# Antibody Fv variants against aspartate 1-decarboxylase

Target, aspartate 1-decarboxylase: MRWVLRSKIHKATVTRTDLHYIGSITIDEDLLERVGLWPGEKVLIVSNTTGMRLETYVITGRRGSGEVCMNGASAHLIKAGEEIIIMGFELTDKPIAPRVVLVDRRNAVIEYLSDE

Starting Fv: VH: QVQLVESGGGVVRPGRSLRLSCAASGFTFSKYNMNWVRQAPGKGLEWVAYIYAKTGDSYYRDSVKGRFTISRDDSKNTLYLQMNSLRTEDTAVYYCARENSDYSDKDSPDGALLVWGLGTTVTVSS VL: DIVMTQSPLSLSVTPGEPASISCRSSQSLLLGDGDSLLDWYLQKPGHSPQLLIYLASNRASGVPDRFSGSGSGTEYTLKISRVEAEDVGVYYCMQSFGRPFTFGQGTKLEIK

Here is the predicted structure of the unmutated complex.
């Protein structure tokens, strides 16, 4: 079995941070649905701004808001305004077609790169 | 010349519907994100909604979500705002506005509103 | 929602004198590439708004160079180096960093 990319939000902007909340990433529910990420799912986050990489889990943000919030300790590592990549992976022995979106710096989808 | 012209405003009772139109000319309409901004009498500017050029995805302020629908017809160079279940609080001049950046020419669109129409007045009163 | 707070709300200026308007946001509007998603508009009496400054500091085409924008993060300033009679109107800042996009309350500029 292999870890294979299943979901990706490319070039998202971190809209805020919350040091005092539980460690997680809050993501606009509409974005989650477009790439097939579940609440509670583990994601890899990479900052194009700083090169920082971390893992956390997803919680649901307000639908249509464009919210991407780094919560808890992750807020020390990735700040509001940073450009990030959010990736979900699947452990599988079969090839899969990932769901990928490119967003603008206001977190609106500008391109659907997923084939399904 | 770059131009936006709104129409479809009027006086209606609460609970009724109106459809605003915004005719665009002088630029490649299909390449630009479009917005509606309103201004109540004697008040400041308030963003209402926008619609993305390529995807057609739309976003709304919470107070109009579920009641208003922004749409576009690129073949007619026209932006629309369907306003249902109108309330007295919706009374305003409604402007259509084009974003500064063409989506195809910029890696990072800026969201600034460069081109504005003259506005169309919507009055909701009993 | 990101709250935009302008000050002053009203400004009376002698022609030829400078003017300064501030805009404060409830959270940072600064992107990692150094751009701030903050714009300034002027609405002259009886007219539609017009864009003056975008990305905090860039003048829109056709805007006189007596207008300048500065600031970063949560604090932004529009300056007019020498106020002219045609500058009368209401000035608004707007953020397009987070939805819903929001304007400041407006600053009315008058001539003494």
């Amino acid at each position: 079995m292999r870890w294979v990319l299943r979901s990706k939000i490319h070039k998202a902007t971190v809209t805020r941070t919350d040091l005092h909340y539980i460690g997680s990433i809050t993501i606009d529910e509409d974005l989650l649905e477009r790439v097939g990420l579940w609440p509670g799912e583990k994601v890899l986050i990479v900052s194009n701004t700083t090169g920082m990489r971390l893992e956390t889990y997803v919680i649901t943000g307000r639908r249509g808001s464009g919210e991407v919030c780094m919560n808890g300790a992750s807020a020390h590592l990735i700040k509001a305004g940073e450009e990030i990549i959010i990736m979900g992976f699947e452990l599988t022995d079969k090839p899969i077609a990932p769901r990928v979106v490119l967003v603008d710096r206001r977190n609106a989808v500008i391109e659907y790169l997923s084939d399904e | 010349q770059v131009q936006l012209v709104e129409s479809g405003g009027g006086v209606v009772r609460p609970g009724r519907s109106l459809r605003l139109s915004c005719a665009a000319s002088g630029f490649t309409f299909s390449k630009y994100n479009m917005n509606w901004v309103r201004q109540a009498p004697g008040k400041g500017l308030e963003w209402v909604a926008y619609i993305y050029a390529k995807t057609g995805d739309s976003y709304y302020r919470d107070s109009v979500k579920g009641r208003f629908t922004i749409s576009r017809d690129d073949s007619k160079n026209t932006l629309y705002l369907q306003m249902n279940s109108l309330r007295t609080e919706d009374t305003a001049v409604y402007y259509c506005a084009r974003e500064n950046s063409d989506y195809s020419d910029k890696d990072s669109p800026d969201g600034a509103l460069l081109v504005w129409g003259l506005g169309t007045t919507v009055t909701v009163s009993s | 929602d990101i709250v935009m707070t302008q000050s002053p709300l009203s400004l009376s200026v002698t022609p030829g004198e400078p003017a300064s308007i501030s805009c404060r946001s409830s959270q940072s509007l600064l992107l990692g590439d150094g751009d701030s998603l903050l714009d300034w508009y002027l609405q002259k009496p009886g007219h539609s708004p017009q864009l003056l400054i975008y990305l905090a500091s860039n003048r829109a085409s056709g805007v006189p160079d007596r207008f300048s924008g500065s600031g970063s993060g949560t604090e932004y300033t529009l300056k007019i180096s020498r106020v002219e009679a045609e500058d009368v109107g209401v000035y608004y800042c707007m953020q397009s960093f987070g939805r819903p996009f929001t304007f400041g309350q407006g600053t009315k500029l008058e001539i003494k």

The site was formed mainly by three stretches of the target: Asp104 to Ile110, which includes Arg105 and Arg106; Arg62 to Glu67; and Thr13 to Arg16. Antibody residues are marked heavy or light, and unmarked residues belong to the target. Numbering is sequential along each chain. All structures were computer models, and effects on binding were predicted from them rather than measured.

## Light Leu31→Thr, Ser96→Gly and Phe101→Tyr

Light Leu31→Thr, Ser96→Gly and Phe101→Tyr were together predicted to be tolerated. Light Thr31 still lay against Arg105 but lost Thr13, while light Tyr101 met Arg106 as the phenylalanine had. Light position 96 only grazed Arg106 in either form. The starting Fv remained the parent sequence.

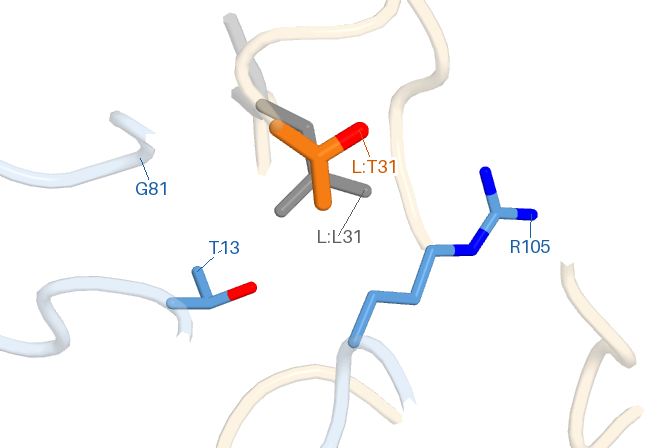
Light Leu31→Thr, with the old side chain in gray, the new one in orange and target Thr13, Gly81 and Arg105 in blue. Dashes in these pictures mark polar contacts in a single prediction; the discussion ignores those that don't recur across predictions.

## Heavy Gly111→Tyr

Heavy Gly111→Tyr was predicted to boost binding. The glycine had scarcely reached Arg106, whereas the tyrosine packed against Asp104, Arg105 and Arg106 and hydrogen-bonded to the Arg105 backbone. A ring with a polar tip probably filled unused space along this loop. The variant became the parent sequence.

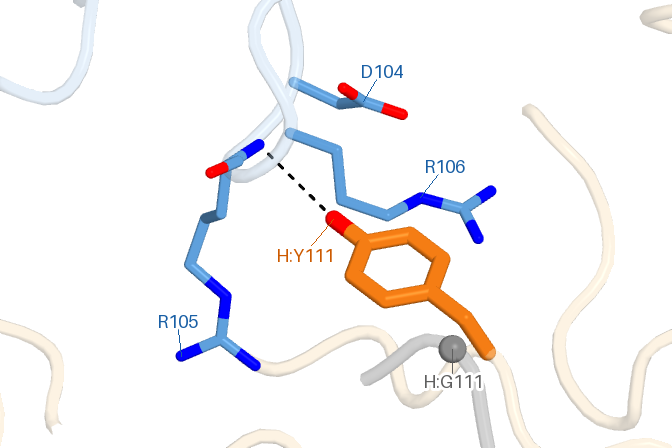
Heavy Gly111→Tyr beside target Asp104, Arg105 and Arg106.

## Heavy Tyr59→Leu

With heavy Tyr59→Leu, predicted affinity fell sharply. Both side chains rested on Gly64, although light Arg99 lost a backbone hydrogen bond with Arg62. A flat ring may cover a glycine better than a branched chain does, but the contacts did not explain so large a drop.

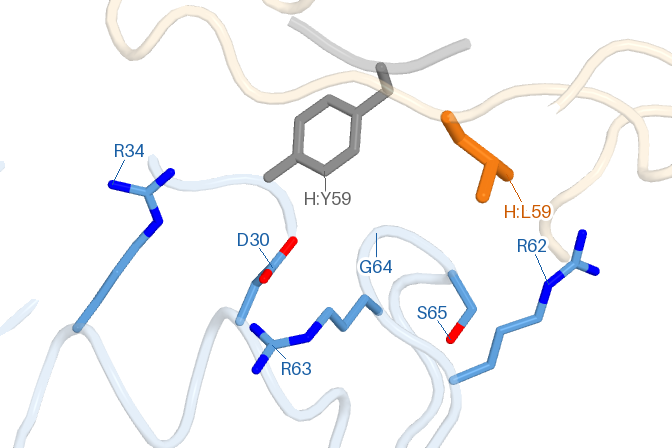
Heavy Tyr59→Leu near target Arg34, Arg62 and Gly64.

## Heavy Tyr50→Asp, light Leu31→Glu and Leu55→Phe

The variant carrying heavy Tyr50→Asp with light Leu31→Glu and Leu55→Phe ranked lower. The mutated positions changed few contacts, and neither new carboxylate formed a salt bridge. Elsewhere, light Arg99 lost its salt bridge with Asp28 and its hydrogen bonds to the Gly64 and Arg106 backbones, suggesting an indirect cost.

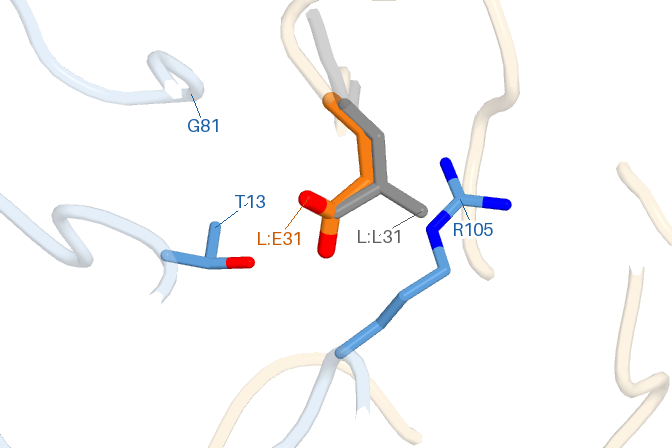
Light Leu31→Glu with target Thr13, Gly81 and Arg105.

## Heavy Tyr50→Val, Tyr52→Asn and Tyr111→Glu

Combining heavy Tyr50→Val, Tyr52→Asn and Tyr111→Glu was predicted to be severely damaging. The complex could not be modelled reliably. Heavy Tyr52 and Tyr111 had both packed against and hydrogen-bonded to the loop around Asp104, so removing both rings was a plausible cause.

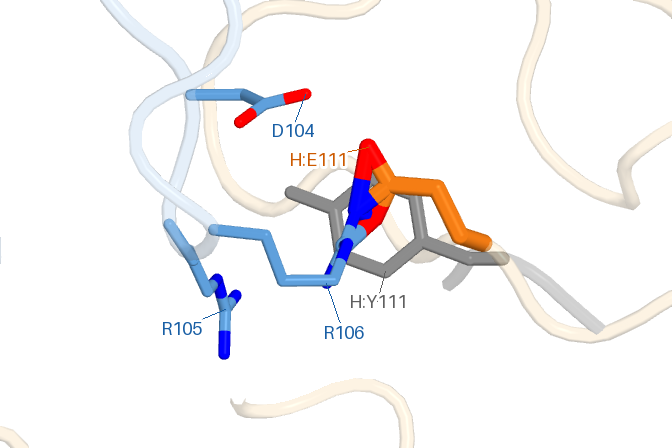
Heavy Tyr111→Glu with target Asp104, Arg105 and Arg106.

## Light Leu31→Phe

Light Leu31→Phe underperformed by a wide margin in silico. The phenylalanine kept the leucine's contact with Arg105 and also reached Thr13, so the contacts offered no explanation for the decline.

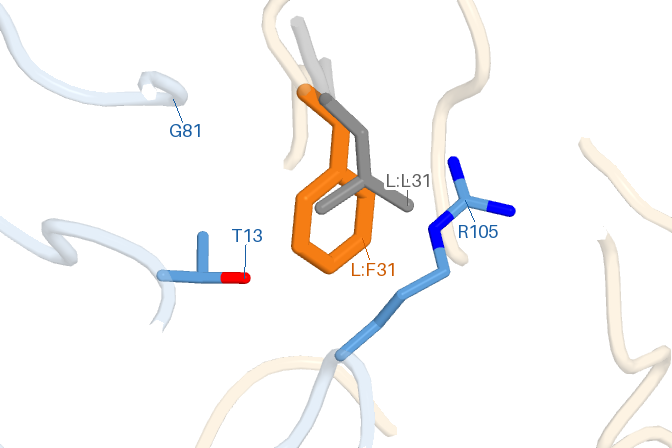
Light Leu31→Phe near target Thr13, Gly81 and Arg105.

## Light Asp33→Phe

Light Asp33→Phe was predicted to diminish binding greatly. The aspartate had formed a salt bridge with Arg105, which an uncharged ring cannot replace. That loss probably contributed, although the variant's placement on the target was uncertain.

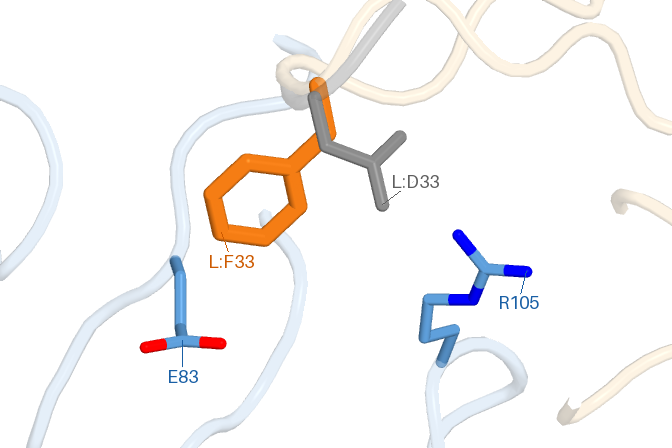
Light Asp33→Phe, superimposed on the parent's pose, with target Glu83 and Arg105.

## Light Gly98→Leu

Predicted affinity rose with light Gly98→Leu. Where the glycine had made no consistent contact, the leucine lay against Thr15, Ser65, Gly66 and Glu67. Its nonpolar side chain presumably buried surface that had been left uncovered. The mutation joined heavy Tyr111 in the parent sequence.

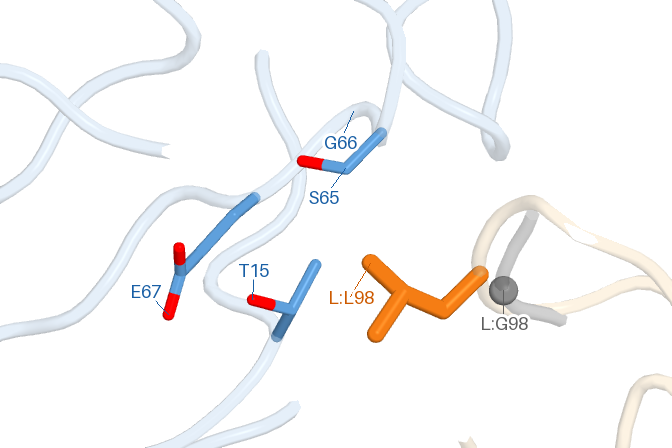
Light Gly98→Leu beside target Thr15, Ser65, Gly66 and Glu67.

## Heavy Tyr50→Glu

Heavy Tyr50→Glu ranked about level with the parent sequence and was not kept. The glutamate turned a marginal contact with Arg106 into a salt bridge. Other losses may have offset it: heavy Tyr111 stopped packing against Arg105, and light Arg99 released Asp28 and the Gly64 backbone.

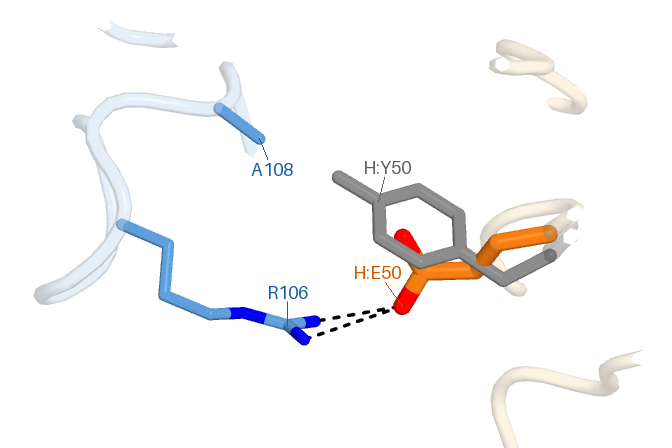
Heavy Tyr50→Glu with target Arg106 and Ala108.

## Heavy Ser108→Asp, light Leu31→Thr and Arg99→Phe

Heavy Ser108→Asp together with light Leu31→Thr and Arg99→Phe ranked far lower. No dependable binding geometry emerged. A phenylalanine cannot supply the salt bridge or side-chain hydrogen bonds of light Arg99, making that mutation a likely contributor, though it was not isolated.

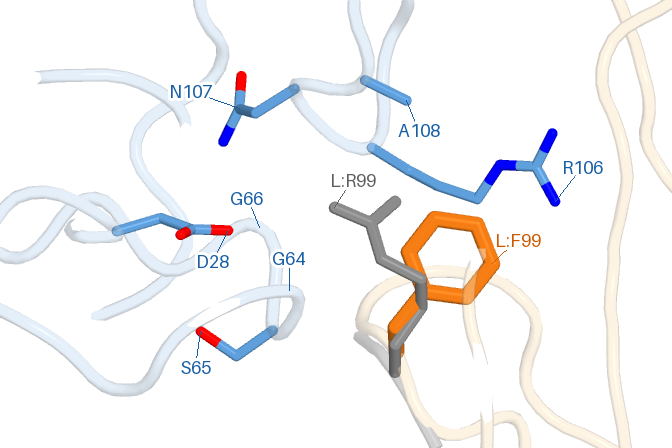
Light Arg99→Phe near target Asp28, Gly64, Ser65 and Arg106.

## Heavy Tyr52→Trp and Pro109→Gln, light Gln27→Pro

With heavy Tyr52→Trp and Pro109→Gln plus light Gln27→Pro, predicted affinity fell steeply. Heavy Trp52 still touched Asp104 and Ile110 but lacked the tyrosine's hydrogen bonds to Asp104 and Arg106. Light Pro27 lost the hydrogen bond to the Thr15 backbone, while heavy Gln109 kept its backbone bond to Arg105. The polar losses may have added up.

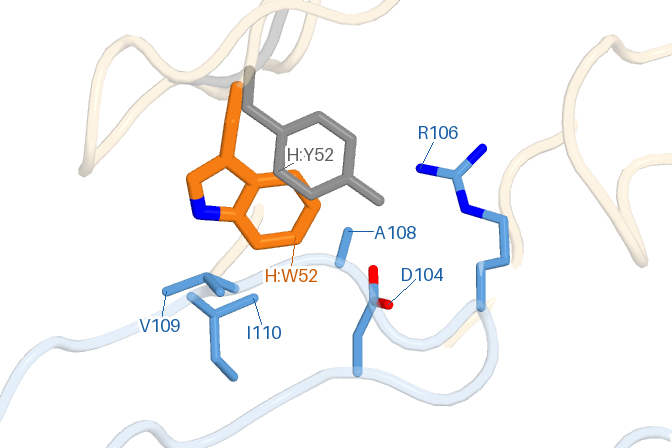
Heavy Tyr52→Trp with target Asp104, Arg106, Ala108 and Ile110.

## Heavy Tyr52→Arg

Heavy Tyr52→Arg left predicted affinity essentially unchanged. The arginine formed a salt bridge with Asp104 and a hydrogen bond to the Val109 backbone, but it gave up Ile110 and brought positive charge near Arg106. These effects appeared to balance, and the parent sequence kept its tyrosine.

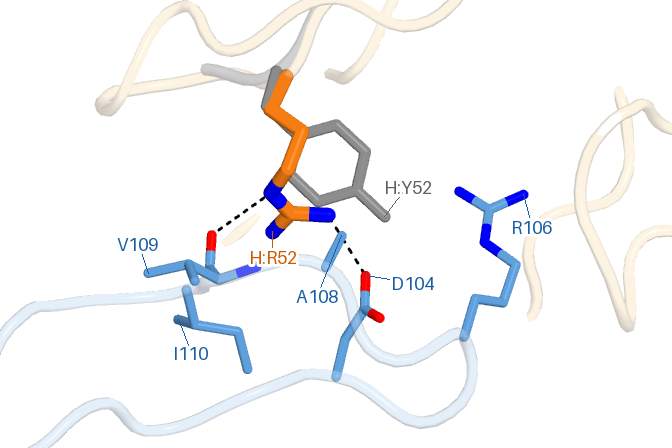
Heavy Tyr52→Arg beside target Asp104, Arg106 and Val109.

## Heavy Tyr111→Pro

Heavy Tyr111→Pro was predicted to be highly damaging. The proline merely brushed Arg106, forfeiting the tyrosine's packing and hydrogen bond. Heavy Tyr52 and Pro109 also lost hydrogen bonds to the same target loop, possibly because proline's constrained backbone disturbed the surrounding fit.

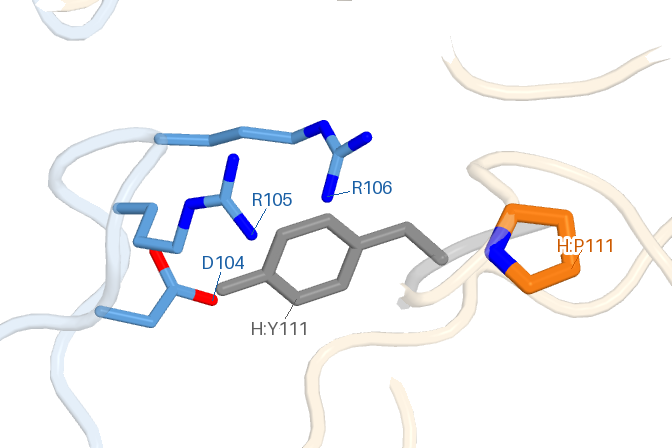
Heavy Tyr111→Pro near target Asp104, Arg105 and Arg106.

## Light Arg99→Ile

The light Arg99→Ile variant ranked far lower. Isoleucine still packed against Ser65 but could not pair with Asp28 or reproduce the hydrogen bonds to the Gly64 and Arg106 backbones. Neighbouring light Leu98 lost Ser65 and Gly66, suggesting that the arginine also helped seat CDR-L3.

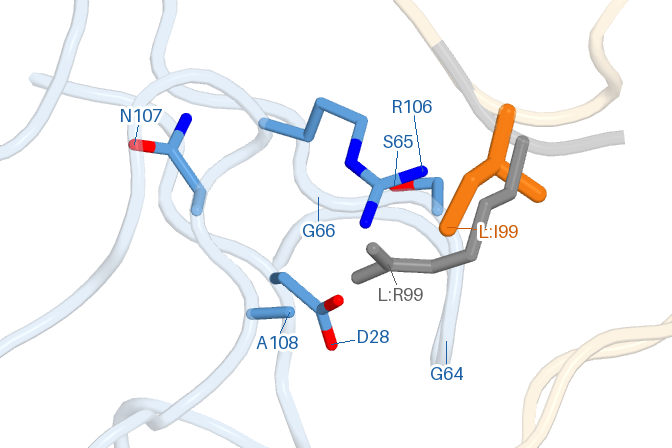
Light Arg99→Ile with target Asp28, Gly64, Ser65 and Arg106.

## Heavy Lys106→Tyr and Tyr111→Ile, light Arg99→Gln

Heavy Lys106→Tyr and Tyr111→Ile with light Arg99→Gln underperformed severely in silico. Heavy Tyr106 traded a salt bridge with target Glu111 for contact with Ile110, and heavy Ile111 reached only Arg106. Light Gln99, though polar, retained only the packing against Ser65. The individual costs could not be separated.

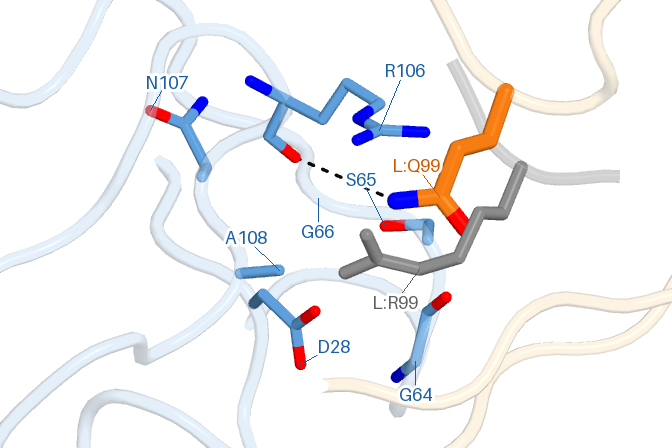
Light Arg99→Gln beside target Asp28, Gly64, Ser65 and Arg106.

## Heavy Tyr111→Trp

Heavy Tyr111→Trp was predicted to diminish binding. The indole covered Asp104, Arg105 and Arg106 as the tyrosine had, but made no hydrogen bond to the Arg105 backbone. This suggested that the hydroxyl mattered in addition to the ring.

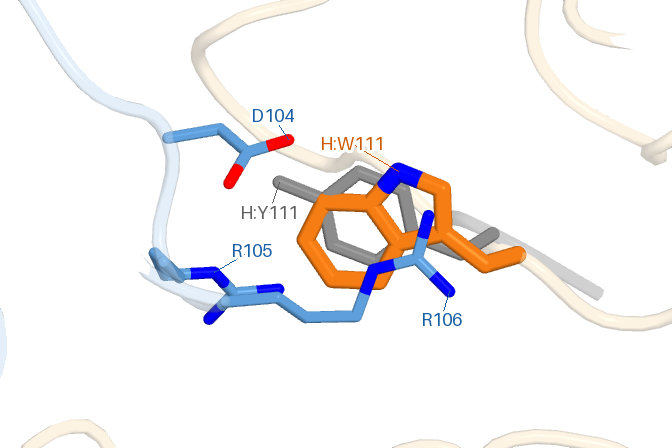
Heavy Tyr111→Trp with target Asp104, Arg105 and Arg106.

## Heavy Lys106→Pro, light Gly32→Ala and Ser96→Asp

Heavy Lys106→Pro with light Gly32→Ala and Ser96→Asp outperformed the parent sequence in silico. Light Asp96 formed a salt bridge with Arg106, which the serine had hardly touched. Light Ala32 kept the backbone hydrogen bond with Gly81 and added packing against Thr49 and Glu82. Heavy Pro106 gave up the lysine's contacts with target Leu102 and Glu111. No single mutation could be credited, and all three were carried forward.

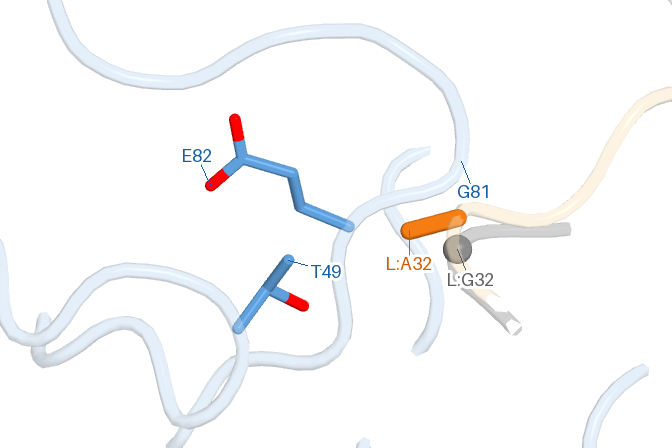
Light Gly32→Ala near target Thr49, Gly81 and Glu82.

## Final sequence and the target's preferences

The best design carried heavy Lys106→Pro and Gly111→Tyr with light Gly32→Ala, Ser96→Asp and Gly98→Leu. It ranked far higher than the starting Fv, and its interface was modelled with confidence.

Final Fv: VH: QVQLVESGGGVVRPGRSLRLSCAASGFTFSKYNMNWVRQAPGKGLEWVAYIYAKTGDSYYRDSVKGRFTISRDDSKNTLYLQMNSLRTEDTAVYYCARENSDYSDPDSPDYALLVWGLGTTVTVSS VL: DIVMTQSPLSLSVTPGEPASISCRSSQSLLLADGDSLLDWYLQKPGHSPQLLIYLASNRASGVPDRFSGSGSGTEYTLKISRVEAEDVGVYYCMQDFLRPFTFGQGTKLEIK

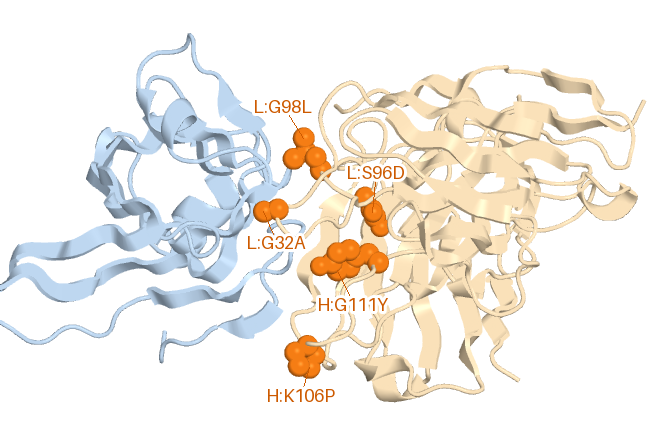
The final complex, with the target in pale blue, the Fv in pale orange and side chains that differ from the start as orange spheres.

The predictions favored surrounding Arg105 and Arg106 with carboxylates and hydrogen-bonding rings. Light Asp33 and Asp35 paired with Arg105, heavy Glu99 and light Asp96 paired with Arg106, and heavy Tyr52 and Tyr111 lay along the same loop. Tyrosine was the best residue tried at heavy 111, while heavy 52 also accepted arginine. A further acid at heavy 50 brought no net gain.

Along Gly64 to Glu67, the models preferred tyrosine at heavy 59, leucine at light 98 and arginine at light 99. That arginine's bonds to the target backbone probably mattered more than its salt bridge with Asp28, which the final design lacked.

The predictions argued against removing the charge at light 33 or 99, replacing tyrosine with an aliphatic residue at heavy 59 or 111, and placing phenylalanine at light 31. Overall, they favored adding side chains at glycines facing uncovered target surface while preserving the nearby hydrogen bonds.